# Fitting a minibinder to a response regulator

How can a small protein cover a patch of oily side chains while accommodating the charged and polar groups beside it? That is the problem posed by this site on a response regulator from Flavobacteriaceae. Burying hydrocarbon is generally favorable, but polar groups that lose their water need new partners.

Target sequence, possibly a single domain: MSKNILIVHSDQGVSFLLKKMLELPNVHYIVKRTYEEVANAISNNYFDLILTDAAINGNFLFQYIEDLKSNAPKTRIIVMSQMDQYSIKASLKKLGVRDFISLPVNFPKVKSLISNYI

Starting binder, 87 residues: NLPETQRKLLGTLTNAITFLESQPHPEDNKSAIAYLEEWIASVEKDKKAPKPDLGKMTPGERKFIIEFRAAVAKSDDAELKKTYLNN

Predicted starting complex, target first:
Amino acid sequence: MSKNILIVHSDQGVSFLLKKMLELPNVHYIVKRTYEEVANAISNNYFDLILTDAAINGNFLFQYIEDLKSNAPKTRIIVMSQMDQYSIKASLKKLGVRDFISLPVNFPKVKSLISNYI
Amino acid sequence: NLPETQRKLLGTLTNAITFLESQPHPEDNKSAIAYLEEWIASVEKDKKAPKPDLGKMTPGERKFIIEFRAAVAKSDDAELKKTYLNN
């Protein structure tokens, strides 16, 4: 059964590394770089998982996550963040985002986490 | 305080090293990791990316470094600045 993953990051070097990590059987991924591209992708496609940079909508992280949940309610969300702030993680938890990836990326941990969703 | 673009690139280079160190046989990536460390040093001195010595690399290392450099090059400074400055 194929799984569709949306990877959202403005840095194509980071996206490249994430794609290399996700070279797994039955995984199809699409990479988007901007909030507008993400909105368009989720309106036109179903994704099992969204793996998104926290900064894609600048300082409006919680609005961005609310929009994702509203427009893709069945899709699981994992947030990648350089911000190691406990209060941000707690607020995202209230929005139903329980999984976070700190930078620099711990690739074995991320791969294991994604495997639990797909 | 380094400029935002340089801090971002340093983070991306660190992620690449972390990725290579996480592979099953990280000893096979020593030349690629050394190149990435040299690149980090160049960024810290506000210098261009160094030329990789592809002849010293395994075929897997060469493929990774060539593809990674191409991916980084597509993330030009204007797009990165636009993303961060126009939040």

Every structure here is predicted, and every shift in binding is a model's judgment, not a measurement.

The binder's first helix runs past target L17 toward P104, F107 and P108, while its third helix lies along target Q12, F16 and K20. Each mutant is made from, and compared with, the best design so far, called the baseline. All changes are in the binder, and target residues are always marked as such.

## The two helices and the adjoining loop

Mutant 1: What do N15→T and S75→N do to the starting design?

Prediction: Binding is expected to weaken greatly. N15 touches target P104 and hydrogen-bonds to the backbone of target V105, while S75 bonds to the backbone of target Q12. The mutant cannot be placed reliably on the target, so its contacts offer no explanation.

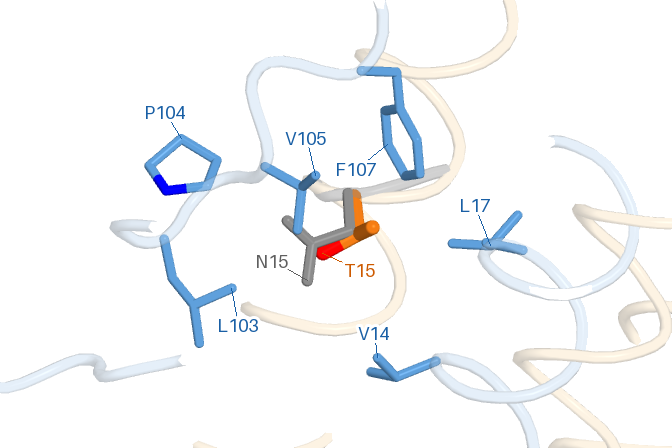
N15→T overlaid on the earlier pose near target P104 and V105, with the old side chain gray, the new one orange and target residues blue. Throughout, dashed lines are the polar contacts of just the one model drawn; the text follows the consensus of the predictions, so the two can differ.

Mutant 2: How does F19→L fare alongside S75→R?

Prediction: The pair is predicted to bind much worse. F19 nestles among target L17, K20, M21 and F107, a space leucine may fill poorly. No dependable pose emerges, and the bulky arginine in the loop could share responsibility.

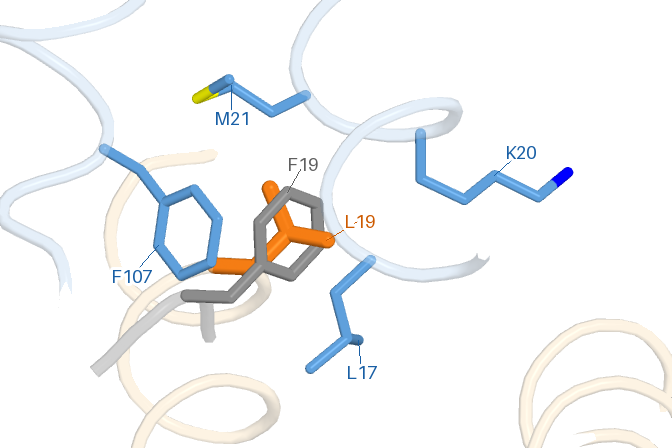
F19→L among target L17, K20, M21 and F107.

Mutant 3: What follows from E67→R, A71→R and E79→D?

Prediction: Modelled binding weakens sharply, leaving the pose uncertain. E67 and A71 both touch target F16, and E67 forms a salt bridge with target K20. Arginine at 67 would turn that attraction into repulsion. E79, on the fourth helix, has no lasting contact to lose.

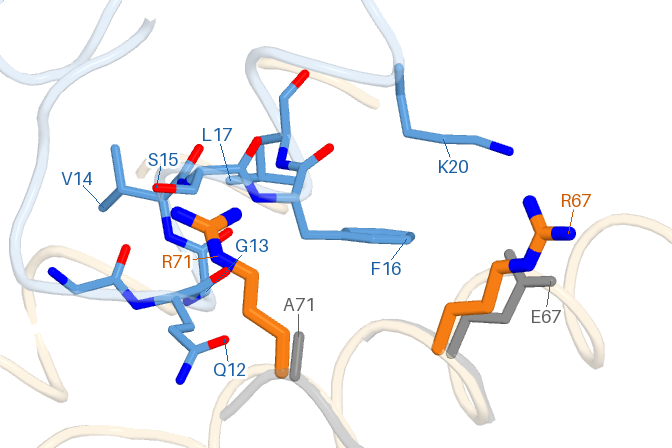
E67→R and A71→R overlaid on the earlier pose near target F16 and K20.

Mutant 4: What happens with Q6→K, N15→T and I66→T?

Prediction: These changes are predicted to strengthen binding, and all three enter the baseline. Position 15 trades its hydrogen bond and its contact with target P104 for packing against target L17, V105 and F107. Threonine's methyl group plausibly suits these oily neighbors. Yet mutant 1 also contains it, so the companion changes matter, even though positions 6 and 66 make no steady target contact before or after.

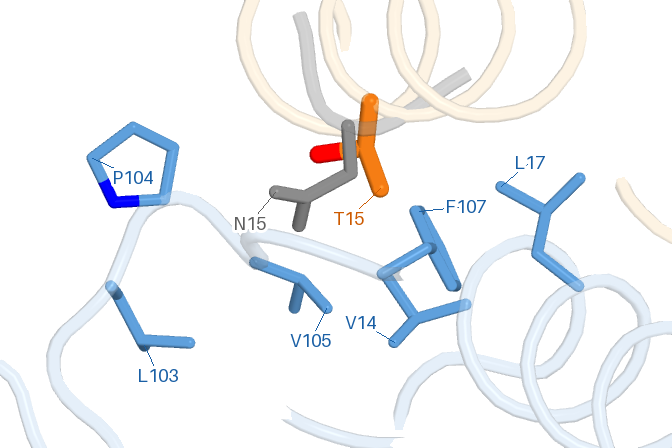
N15→T beside target L17, V105 and F107.

## The first helix and its neighbors

Mutant 5: How does the baseline respond to T12→K, S22→Y and A71→Q?

Prediction: The mutant is expected to bind far worse. K12 replaces a hydrogen bond to target D11 with a salt bridge, Y22 adds contact with target F107, and Q71 reaches target Q12. T14 and T15 also gain contacts, but F19 loses target L17, F68 loses target G13, and K74 loses its hydrogen bond to target Q12. Larger side chains at the rim may disturb the central fit.

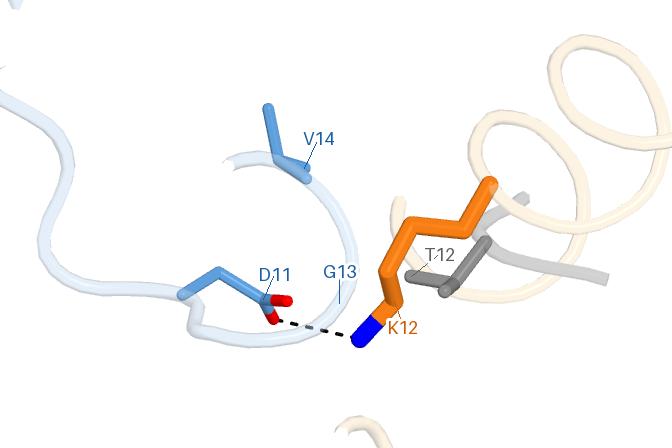
T12→K beside target D11, G13 and V14.

Mutant 6: What is the effect of A16→Y with D76→E?

Prediction: Computed binding is much weaker, with no trustworthy pose. A16 sits against target L17, where a tyrosine ring may lack room. The other change lengthens D76, which in this baseline forms a salt bridge with target R33.

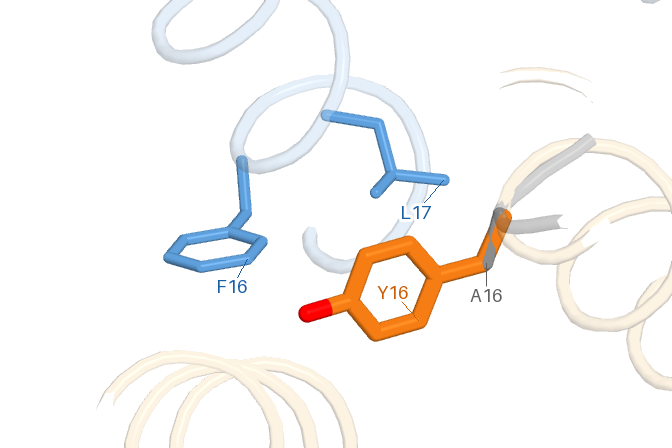
A16→Y next to target F16 and L17.

Mutant 7: Where do A16→M, F19→Y and K74→P lead?

Prediction: They are predicted to weaken binding severely, and the complex is unresolved. Methionine and tyrosine could crowd target L17, which both original residues touch. Proline may also distort the third helix where the backbone of K74 bonds to target Q12.

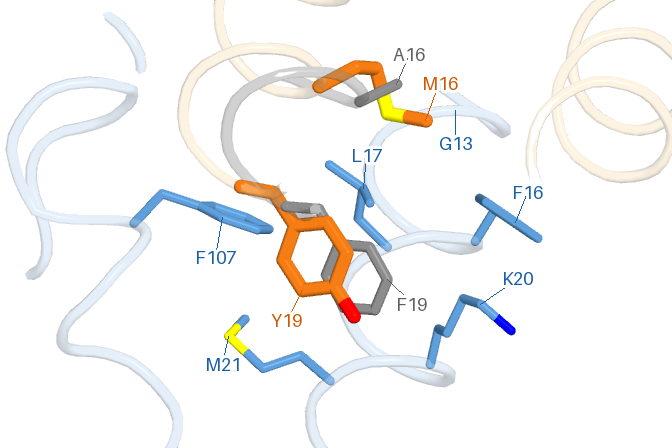
A16→M and F19→Y around target L17, M21 and F107.

Mutant 8: What about A16→Q together with D76→N?

Prediction: Much worse binding is expected. Q16 still touches target L17 and adds a hydrogen bond to the backbone of target G13, while A71 gains a backbone bond to target Q12. However, T15 loses target L17 and F107, F19 loses target K20, and neutral N76 only grazes target R33. The new hydrogen bonds apparently cannot repay the lost packing and salt bridge.

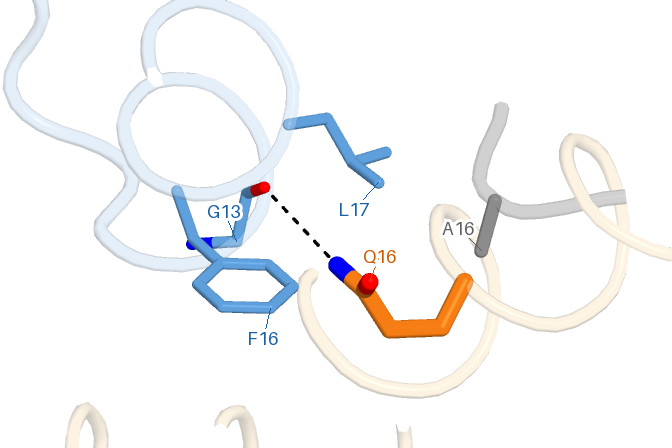
A16→Q near target G13, F16 and L17.

Mutant 9: How do F19→D and S22→E affect binding?

Prediction: They weaken it greatly in the model, which finds no convincing pose. Aspartate puts a charge where the F19 ring meets mostly hydrocarbon, probably a costly exchange. Glutamate adds another charge where S22 touches target P108.

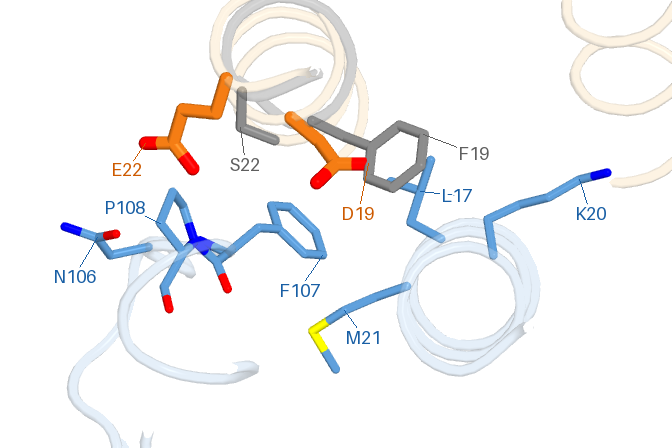
F19→D and S22→E overlaid on the earlier pose near target M21, F107 and P108.

## Around target F16 and L17

Mutant 10: What comes of T12→F, F68→K and A71→L?

Prediction: This combination is predicted to bind far worse, and its placement is unclear. Phenylalanine cannot keep the side-chain hydrogen bond from T12 to target D11. Lysine brings charge to where F68 covers target G13, F16 and L17, and leucine adds bulk against target F16.

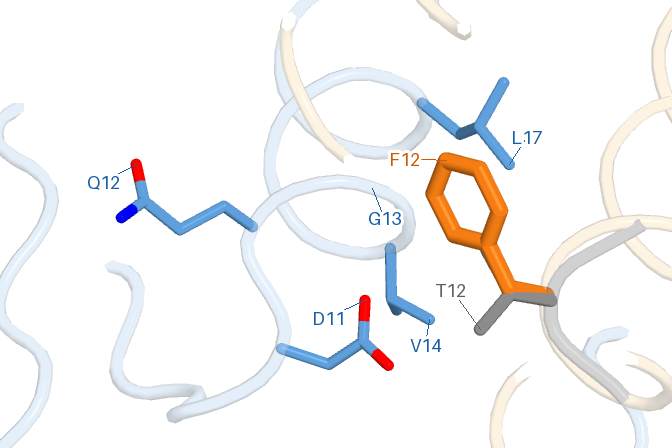
T12→F overlaid on the earlier pose near target D11 and G13.

Mutant 11: How does A16→E paired with F68→E compare?

Prediction: Expected binding falls steeply, and no reliable arrangement appears. Both original residues touch target L17. A leucine offers carboxylates nothing in return for the water they would shed, which may explain the loss.

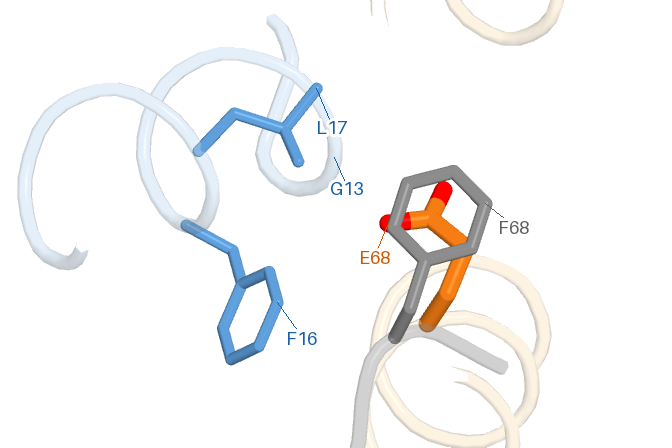
F68→E overlaid on the earlier pose near target G13, F16 and L17.

Mutant 12: What results from A16→S, F19→G and F64→G?

Prediction: Binding is predicted to be far weaker, with no settled pose. All three original residues contact target L17, and F64 also meets target F16. The glycines remove two large rings and may loosen both helices.

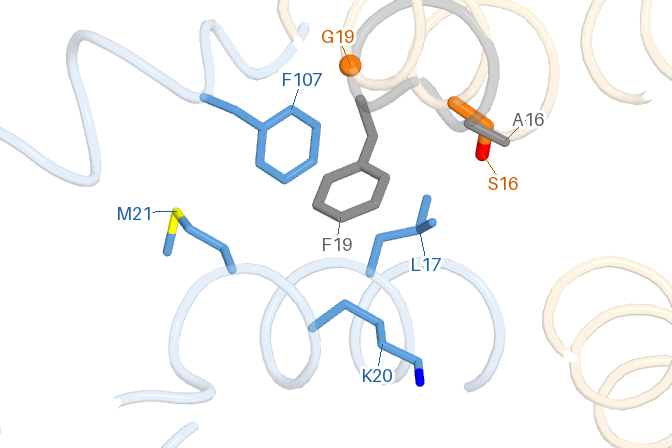
A16→S and F19→G overlaid on the earlier pose near target L17 and F107.

Mutant 13: What if F19→T is combined with A71→G?

Prediction: The mutant binds much worse in the model and cannot be positioned with confidence. Threonine is probably too short to span target L17, K20, M21 and F107 as F19 does. Glycine also removes the methyl group that A71 offers target F16.

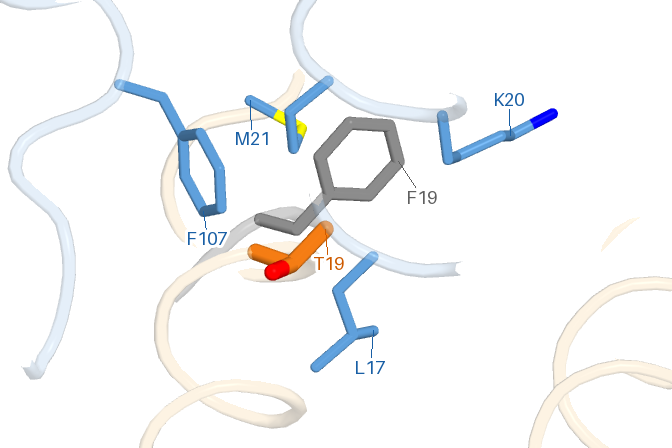
F19→T among target L17, K20, M21 and F107.

Mutant 14: How do F64→L, E67→I and D76→L play out?

Prediction: A large loss of binding is predicted, with the pose left in doubt. The changes remove the acidic partners of target K20 and R33, along with a ring against target F16 and L17. Oily side chains alone seem no substitute for matching shape and charge.

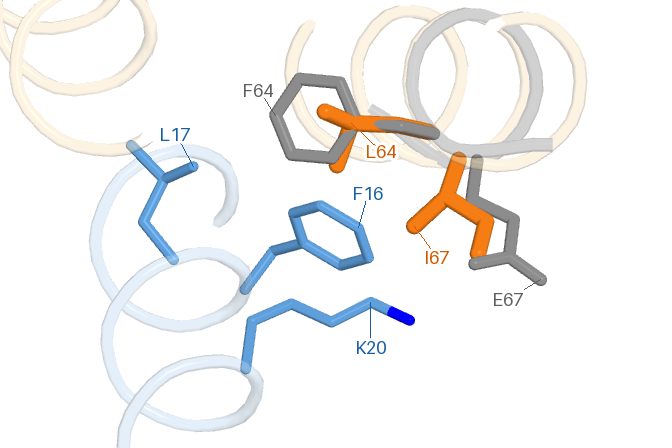
F64→L and E67→I overlaid on the earlier pose near target F16, L17 and K20.

Mutant 15: What do S22→E, F68→L and K74→E bring?

Prediction: They are expected to weaken binding greatly. E22 still touches target P108, but L68 keeps only target F16 and L17, losing target G13. E74 touches target Q12 without the former hydrogen bond. Elsewhere, T12 loses its bond to target D11, F19 its contact with target L17, and E67 its salt bridge, suggesting a shift across the interface.

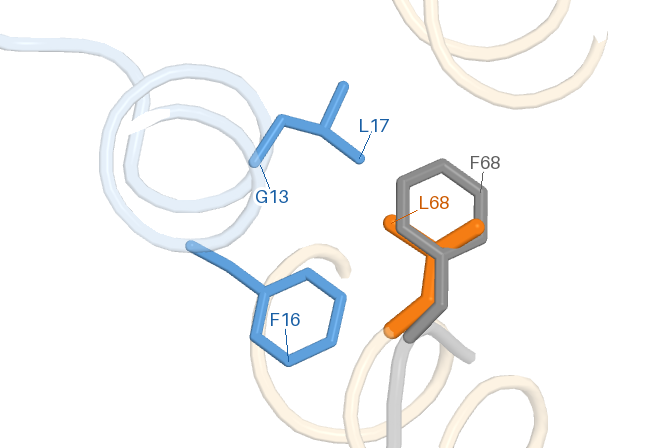
F68→L beside target G13, F16 and L17.

Mutant 16: What is the outcome of A16→R, K63→R and D76→E?

Prediction: Far worse binding is computed, without a credible pose. Arginine probably crowds the spot where A16 meets target L17. R63 keeps a positive charge near target K20, and E76 lengthens the partner of target R33.

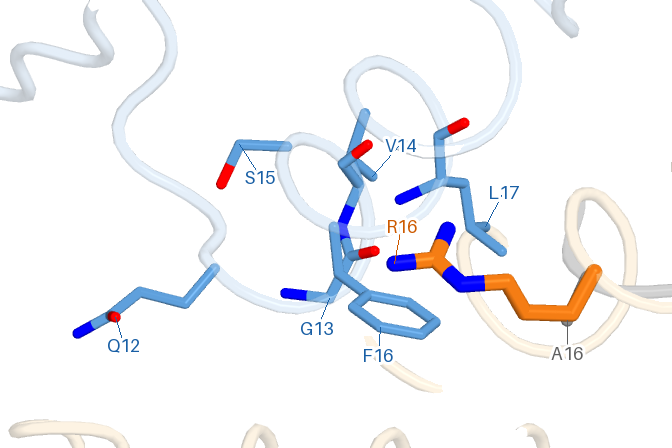
A16→R overlaid on the earlier pose near target G13, F16 and L17.

## The loop and the flanks of the helices

Mutant 17: How does the design fare with S75→N and N86→P?

Prediction: It is predicted to bind better, and both changes join the baseline. S75 has no steady contact in the preceding baseline, whereas N75 touches target D11 and hydrogen-bonds to the backbone of target Q12. Position 86 stays out of contact, while T14 gains target P104 and T18 gains target P108. Asparagine's longer reach may help, but its effect is not isolated. T15 and N75 also occur together in mutant 1, and the contacts do not explain the opposite outcomes.

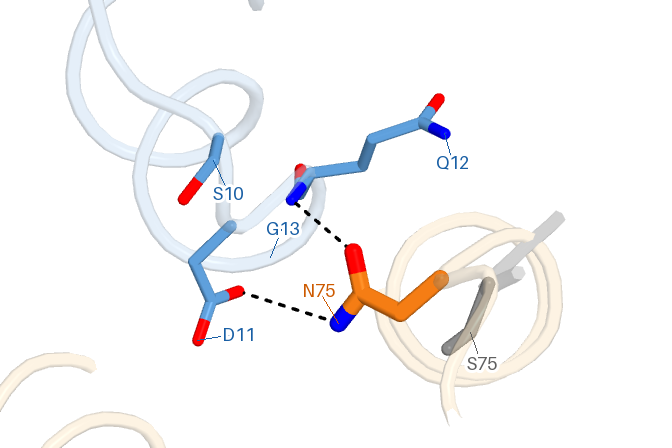
S75→N beside target D11 and Q12.

Mutant 18: What happens when T14→L accompanies F64→Y?

Prediction: Modelled binding becomes much weaker. L14 loses the contact with target P104, although Y64 still meets target F16 and L17. T12 no longer rests against target D11, nor T18 against target P108. The binder may sit differently, but these modest losses hardly explain so large a drop.

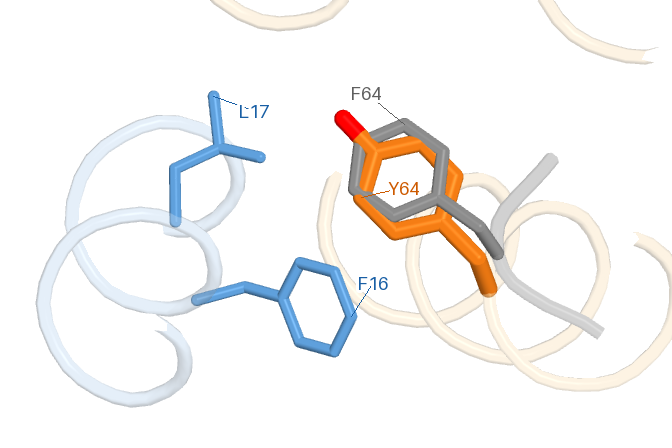
F64→Y against target F16 and L17.

Mutant 19: What do T14→W, T15→M and K74→N do together?

Prediction: They are predicted to weaken binding, so the baseline stands. M15 adds target V14 and V105 to its neighbors, but W14 loses target P104, and N74 merely brushes target Q12 and R33, without the old hydrogen bond. T18 moves from target P108 to F107, and T12 loses packing against target D11. The losses at the edges may outweigh methionine's extra reach.

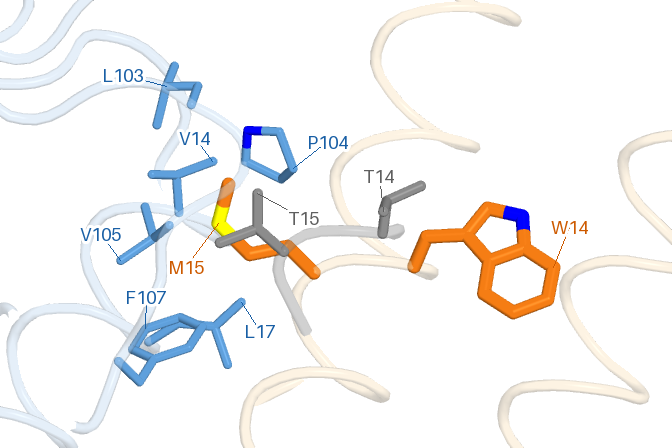
T14→W and T15→M near target V14, P104, V105 and F107.

## The whole interface

The best design is mutant 17, which carries Q6→K, N15→T, I66→T, S75→N and N86→P. It is predicted to bind far better than the start, and its interface is modelled with confidence.

Final sequence: NLPETKRKLLGTLTTAITFLESQPHPEDNKSAIAYLEEWIASVEKDKKAPKPDLGKMTPGERKFITEFRAAVAKNDDAELKKTYLPN

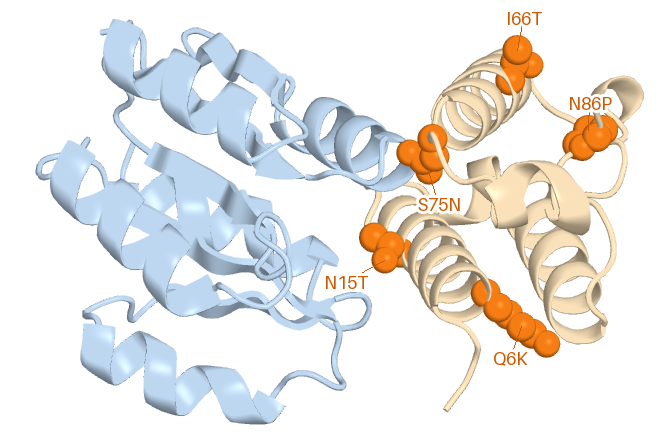
The final complex, with the target pale blue, the binder pale orange and side chains that differ from the start as orange spheres.

Because every mutant combines changes, preferences at single positions are inferences. The predictions favor phenylalanines at 19, 64 and 68, together covering target F16, L17, M21 and F107, with small alanines at 16 and 71 where the surfaces come close.

Around that center, they favor compact side chains: T12 bonding to target D11, T14 on target P104, T15 against target L17 and F107, and T18 and S22 on target P108. They also favor an acidic residue at 67 for target K20, and hydrogen bonds to target Q12 from N75 and the backbone of K74.

They disfavor shrinking the central rings, placing charge against the oily patch, and enlarging the close-fitting residues, even when the larger side chain makes new contacts.